# Side-chain replacements in a minibinder against a DUF3006 protein

The binder covered two adjoining surfaces of a DUF3006 domain-containing protein from Bacillota: a C-terminal helix with a hydrophobic face bordered by charged residues, and a patch of strands bearing both polar and nonpolar side chains.

Target sequence: MKKYIIDRFEDIYAICEQEDQSFLHILRSKLPECIKEGDCIIEKEDGTFSIDVNEKLEREHRIREKMNHLFE

Starting binder, 77 residues: SRRERLRRAFEQIARIARRAVAGDPRMRRIVERFLVELESMLRRGQRQSAKTLLALFHGRVPARHKPAFAEAQRFLQ

In silico complex, binder last:
Amino acid sequence: MKKYIIDRFEDIYAICEQEDQSFLHILRSKLPECIKEGDCIIEKEDGTFSIDVNEKLEREHRIREKMNHLFE
Amino acid sequence: SRRERLRRAFEQIARIARRAVAGDPRMRRIVERFLVELESMLRRGQRQSAKTLLALFHGRVPARHKPAFAEAQRFLQ
């Protein structure tokens, strides 16, 4: 499964970050209506997309740990 | 380009942050470490991760510095 982060919206597209630092344009109609910038999404093998809340929480946790270490 | 816009955003954030903590030696050291991480994220195009790092950093800095870091967040919108 491929994972992406929603960077922004342009017209009918969501502009998504990939792990190789390239960007993917996904039709907003293919994404859940509640989708927002910063959401993590997974592309399933059948080509459908869903929000990955666990991945978003794990990323936020890693970033918080990085931030906390700055104050040590 | 997008990378150039992120680089310019980083430069503005760094300017604001350094100015805010110029008279605070401990915060100067912390801010320089923060800026290394932020720049690394932005060079990789990771604007959303950078926004999260900056928001968390804003929440952690002493109250006297919070306005500057709130202003800095605007450059990553």

All structures and changes in binding were computed, and none was measured in the laboratory. Each trial made replacements in the template, meaning the best binder up to that point. Target residues are labelled as such, and all others belong to the binder.

## Trial 1: Gln48Ser, Lys51Glu and Arg60Lys

By the model's reckoning, the variant with Gln48Ser, Lys51Glu and Arg60Lys in helix 3 was a far weaker binder than the template. Gln48 had packed against target Ile5, Asp7 and Gly38 and hydrogen-bonded to the Asp7 backbone, whereas the shorter serine hardly reached them. Glu51 put a negative charge near target Glu37, while Lys60 kept the arginine's contacts. The first two replacements were the likelier causes, although neither was isolated.

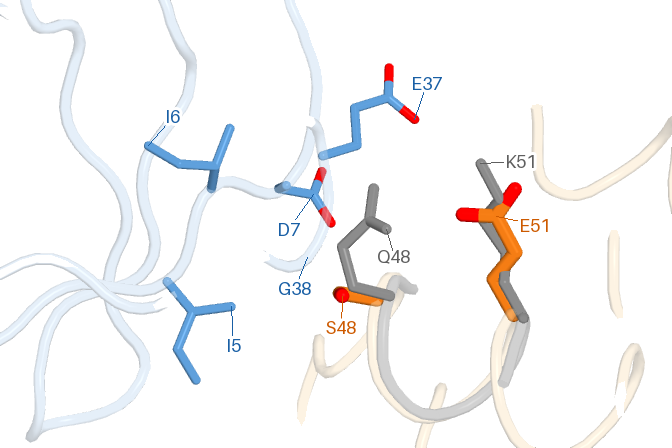
Gln48Ser and Lys51Glu near target Ile5, Asp7, Glu37 and Gly38, with old side chains gray, new ones orange and target residues blue. Each close-up shows one of several predicted models, with close polar atoms joined by dashes; only those that persist from model to model count as bonds in the text.

## Trial 2: Ser49Asp

The predicted effect of Ser49Asp was to strengthen binding. Ser49, in helix 3, had only grazed target Arg59 and Ile63. Aspartate formed a salt bridge with the first and packed against the second, suggesting a benefit from complementary charge. This variant became the template.

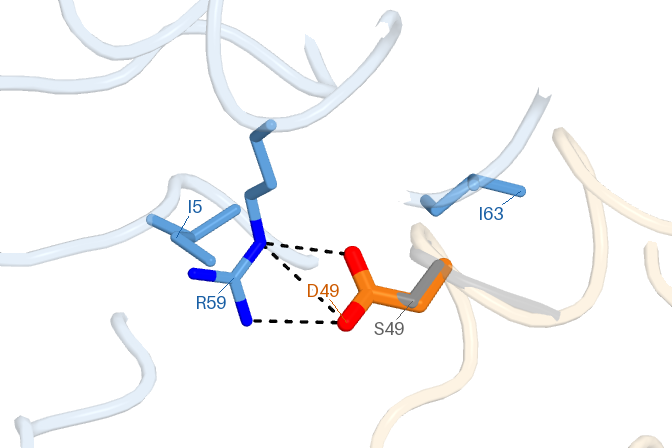
Ser49Asp with target Ile5, Arg59 and Ile63.

## Trial 3: Leu53Phe

In the model, Leu53Phe appeared to leave the binder worse at binding the target. The ring extended this helix 3 position's contacts from target Ile63 and Met67 to include target Lys66 and Leu70. However, Met27, Ile30 and Gln48 lost their packing against target Phe71, Leu70 and Ile5, respectively, so the added bulk may have shifted the fit in this template.

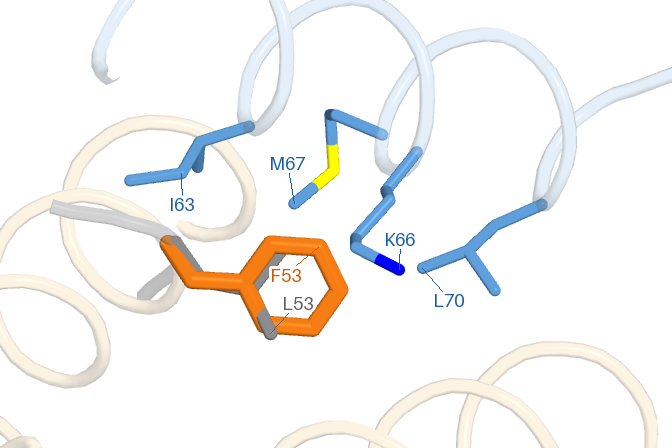
Leu53Phe with target Ile63, Lys66, Met67 and Leu70.

## Trial 4: Ile30Met, Arg33Gln and Leu56Met

Together, Ile30Met, Arg33Gln and Leu56Met amounted to a downgrade in predicted binding. In helix 2, Met30 retained contact with target Phe71 but not target Leu70, and Gln33 gave up the arginine's packing and hydrogen bond to that leucine. Met56, in helix 3, preserved the old contacts. Phe57 also parted from target Leu70, making poorer coverage of this hydrophobic residue a plausible cause.

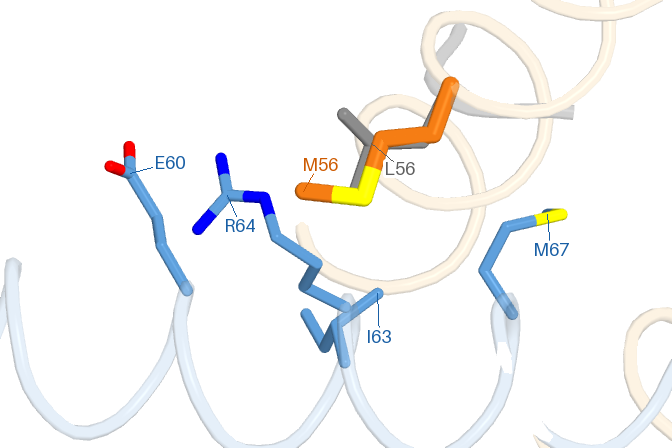
Leu56Met with target Glu60, Ile63, Arg64 and Met67.

## Trial 5: Arg2Gly

With Arg2Gly, the computed affinity stayed about where it was, and the template was kept. Helix 1 lost a salt bridge to target Asp7 and packing against target Phe23, but also shed a positive charge near target Arg8. These effects may have cancelled, or each may have been small.

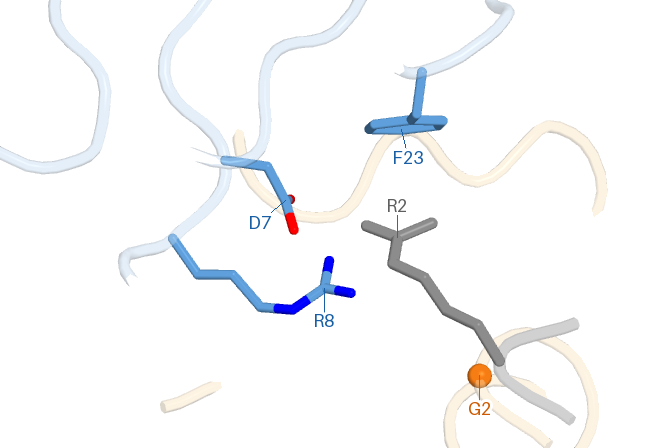
Arg2Gly with target Asp7, Arg8 and Phe23.

## Trial 6: Arg33Lys

The Arg33Lys variant was modelled as about as good a binder as the template and was not adopted. Like arginine, lysine reached from helix 2 to lie against target Leu70 and hydrogen-bond to its backbone. Either long, basic side chain apparently served.

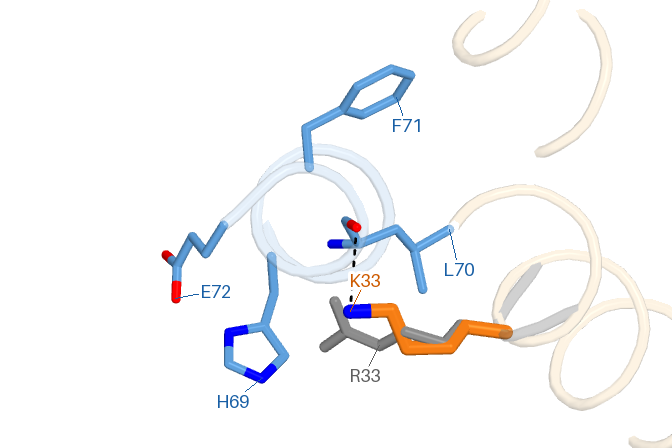
Arg33Lys with target His69, Leu70, Phe71 and Glu72.

## Trial 7: Thr52Glu

What Thr52Glu did to predicted binding was weaken it. Both side chains packed from helix 3 against target Ile63, but glutamate brought its charge close to target Glu60, probably causing repulsion. Phe57 also lost contact with target Met67.

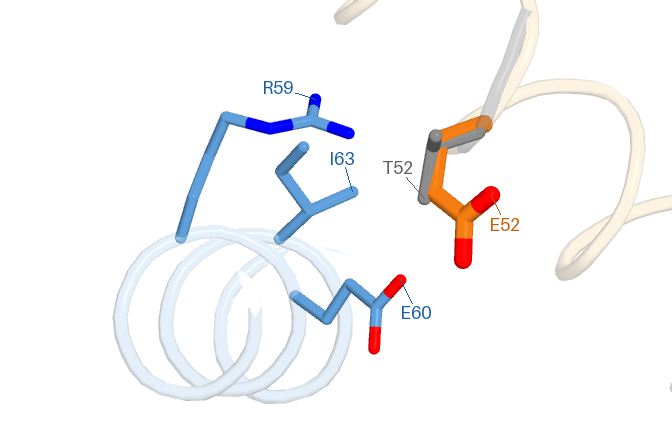
Thr52Glu with target Arg59, Glu60 and Ile63.

## Trial 8: Gln46Pro

Gln46Pro appeared in the model to make the binder better at binding the target. In the loop between helices 2 and 3, glutamine had only brushed target Glu17, Gln21 and Arg59, whereas proline packed against target Ile5 and Arg59. Glu37 and Met41 of the binder gained contact with target Lys66, and Arg43 gained a backbone hydrogen bond to target Gln21, although Arg2 lost its salt bridge and Arg44 its packing. Proline restricts the backbone and may have settled the loop in a favorable shape. It was carried forward.

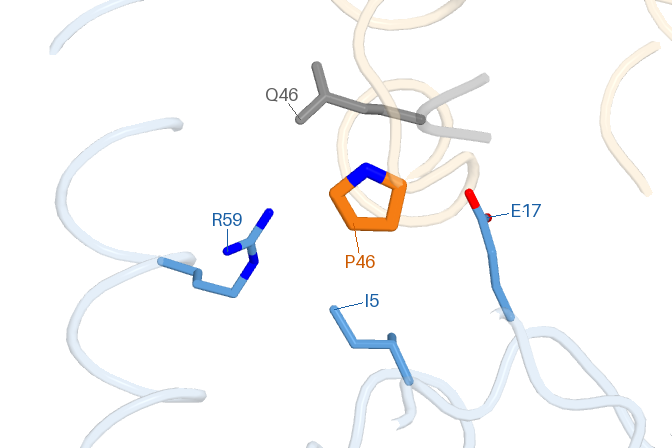
Gln46Pro with target Ile5, Glu17 and Arg59, the old binder laid onto the new pose.

## Trial 9: Arg60Ala

Arg60Ala was a roughly neutral replacement for predicted binding and was not retained. Alanine still packed from helix 3 against target Met67 and Phe71, and the lost hydrogen bond to target Asn68 seemed to matter little.

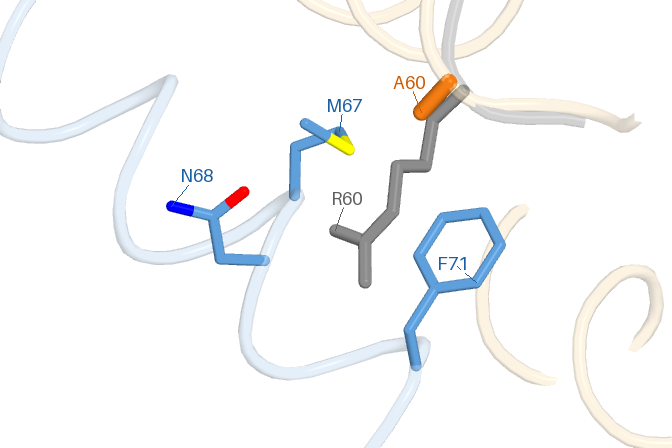
Arg60Ala with target Met67, Asn68 and Phe71.

## Trial 10: Gly45Asn

With Gly45Asn, the expected affinity was essentially unchanged, so the template stood. The loop glycine had made little contact, while asparagine took over from Arg44 a backbone hydrogen bond to target Gln21. Gln48 likewise engaged target Asp7 as Lys51 released it, suggesting an even exchange.

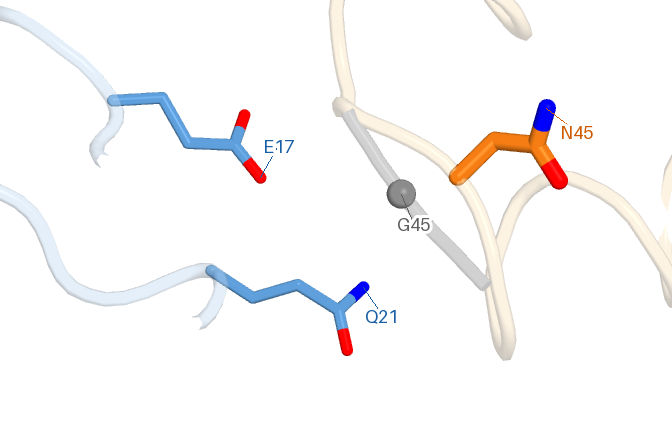
Gly45Asn with target Glu17 and Gln21.

## Trial 11: Arg44Phe

By the model's estimate, the Arg44Phe variant bound about as well as the template, which was kept. At the end of helix 2, the backbone hydrogen bond to target Gln21 passed from Arg44 to Gly45. The ring scarcely touched the target and so presumably added little.

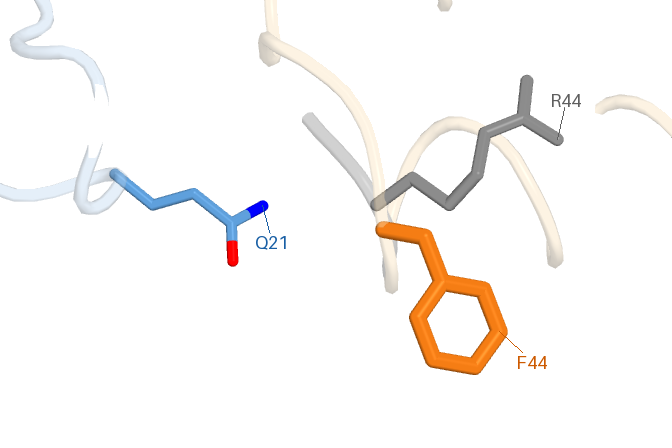
Arg44Phe with target Gln21.

## Trial 12: Arg44Ala

The computed effect of Arg44Ala was to leave binding much as it was. Alanine lost the backbone hydrogen bond to target Gln21 and made only glancing contact, implying that neither the bond nor the long side chain was essential. Arginine stayed in the template.

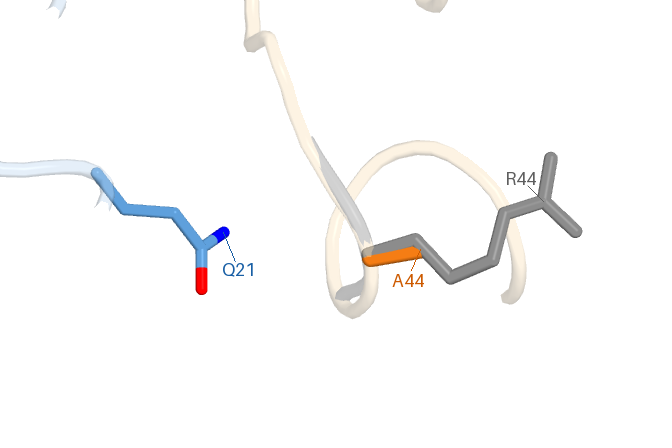
Arg44Ala with target Gln21.

## Trial 13: Arg2Gln, Arg33His and Gln48Leu

In the model, Arg2Gln, Arg33His and Gln48Leu appeared to leave the binder far worse at binding. In the template, Arg2 lay against target Gln21, Arg33 hydrogen-bonded to the backbone of target His69, Leu70 and Glu72, and Gln48 packed against target Ile5 and Gly38. The variant could not be placed reliably on the target, so its contacts could not explain the result.

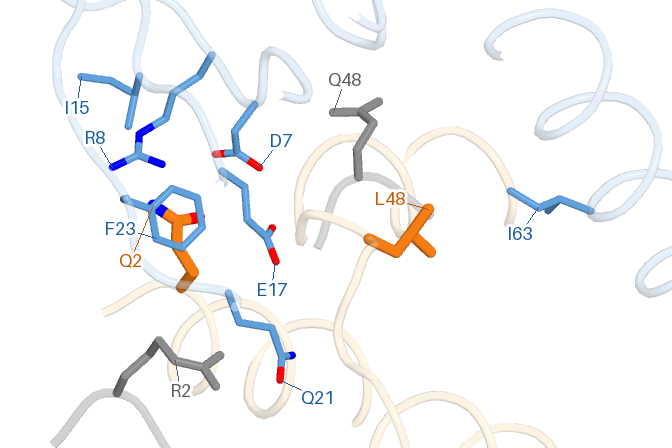
Gln48Leu and Arg2Gln with target Asp7, Arg8, Gln21 and Phe23, the variant laid onto the earlier design's pose.

## Trial 14: Arg2Leu, Gly45Asp and Gln48Phe

Arg2Leu, Gly45Asp and Gln48Phe together were a large downgrade to predicted binding. Leu2 contacted target Phe23 instead of target Gln21, to which Asp45 made a backbone hydrogen bond. Phe48 exchanged target Ile5 for target Glu37, and Lys51 lost its salt bridge and hydrogen bond to target Asp7. The ring may have disturbed this patch, but its share of the loss was not isolated.

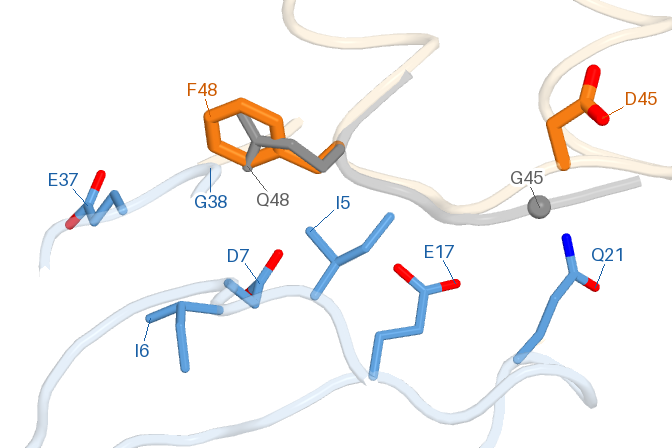
Gln48Phe and Gly45Asp with target Ile5, Asp7, Gln21, Glu37 and Gly38.

## Trial 15: Leu42Ala

With Leu42Ala, the modelled affinity held about steady, and the template was unchanged. Both side chains at this helix 2 position barely reached target Gln21, consistent with a peripheral role.

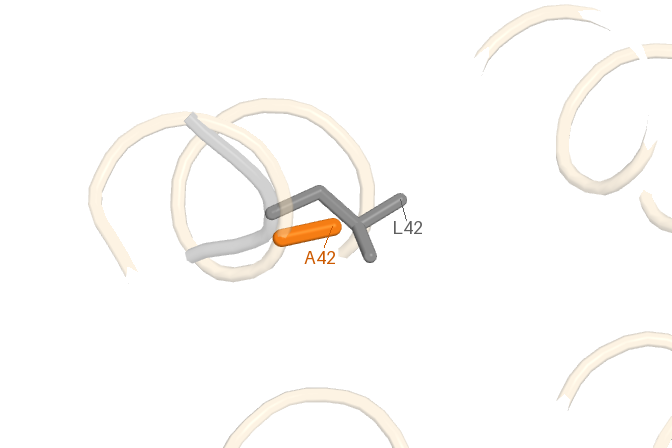
Leu42Ala, with no target residue close enough to be drawn.

## Trial 16: Gln48Tyr

The model rated the Gln48Tyr variant a weaker binder than the template. Like phenylalanine, tyrosine kept contact with target Gly38 but traded target Ile5 for target Glu37, and Lys51 again lost its salt bridge to target Asp7. This single replacement supported the inference that an aromatic ring fitted the strand patch less well than the slimmer, flexible glutamine.

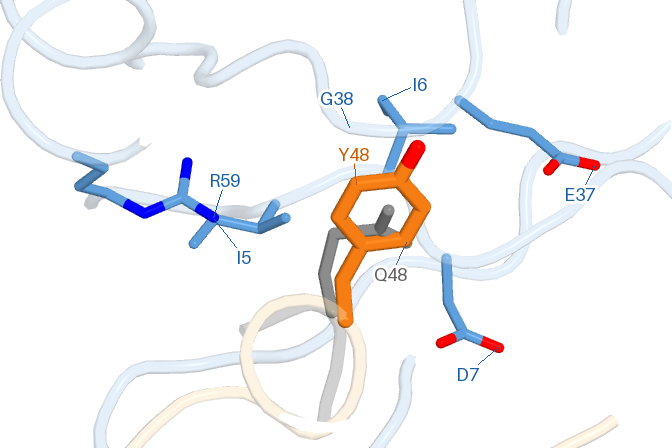
Gln48Tyr with target Ile5, Asp7, Glu37 and Gly38.

## Trial 17: Leu6Glu, Thr52Arg and Leu53Phe

The combined effect of Leu6Glu, Thr52Arg and Leu53Phe was to strengthen predicted binding, and all three were kept. Position 6, in helix 1, made no steady target contact before or after. Arg52 retained packing against target Ile63 and added a salt bridge to target Glu60, despite lying near target Arg64. Phe53 again spanned target Ile63, Lys66, Met67 and Leu70. Because Leu53Phe and Thr52Glu had each fared worse alone, a positive charge at position 52 was a plausible source of the gain. However, Thr52Arg was never tested alone, and the template had since acquired Pro46.

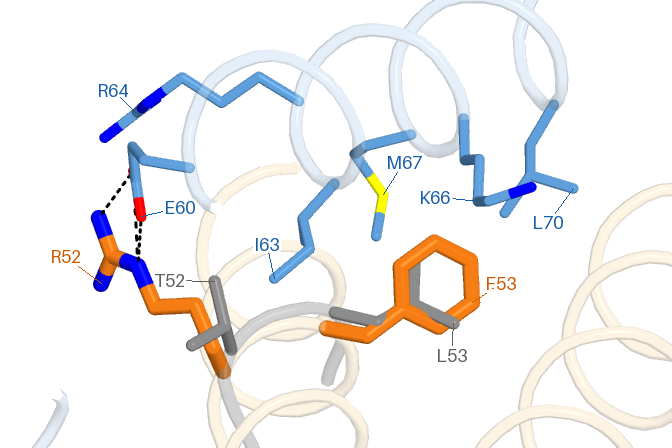
Leu53Phe and Thr52Arg with target Glu60, Ile63, Arg64, Lys66, Met67 and Leu70.

## The final design and the target's preferences

The best design carried Leu6Glu, Gln46Pro, Ser49Asp, Thr52Arg and Leu53Phe. It was predicted to bind far better than the starting binder, with a confidently modelled interface.

Final sequence: SRRERERRAFEQIARIARRAVAGDPRMRRIVERFLVELESMLRRGPRQDAKRFLALFHGRVPARHKPAFAEAQRFLQ

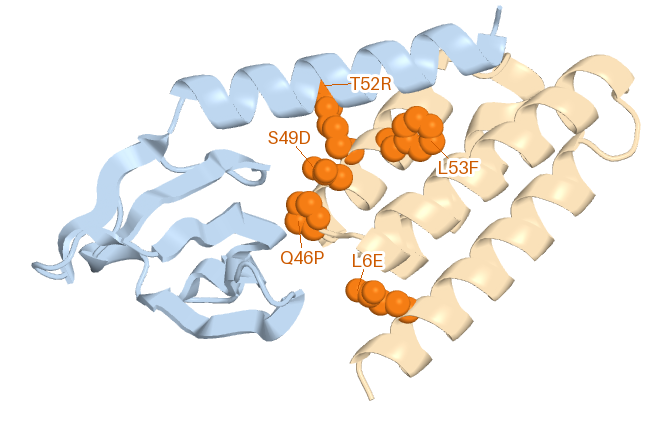
The final complex, with the target pale blue, the binder pale orange and side chains that differ from the start as orange spheres.

The predictions favored a binder that covered target Ile63, Met67, Leu70 and Phe71 with hydrophobic side chains, here Ile30, Phe34, Phe53, Leu56 and Phe57, although Phe53 was favored only in combination. Around that face they favored complementary charges: aspartate at 49 for target Arg59 and, less certainly, arginine at 52 for target Glu60. Arginine or lysine at 33 suited the backbone at the end of the target helix. At the strand patch, they favored proline at 46 and glutamine at 48, with Arg47 and Lys51 paired to target Asp7.

Positions 2, 42, 44, 45 and 60 tolerated the single replacements tried. The predictions disfavored glutamate at 52 and tyrosine at 48, as well as the combinations that replaced Gln48 or stripped several contacts from target Leu70.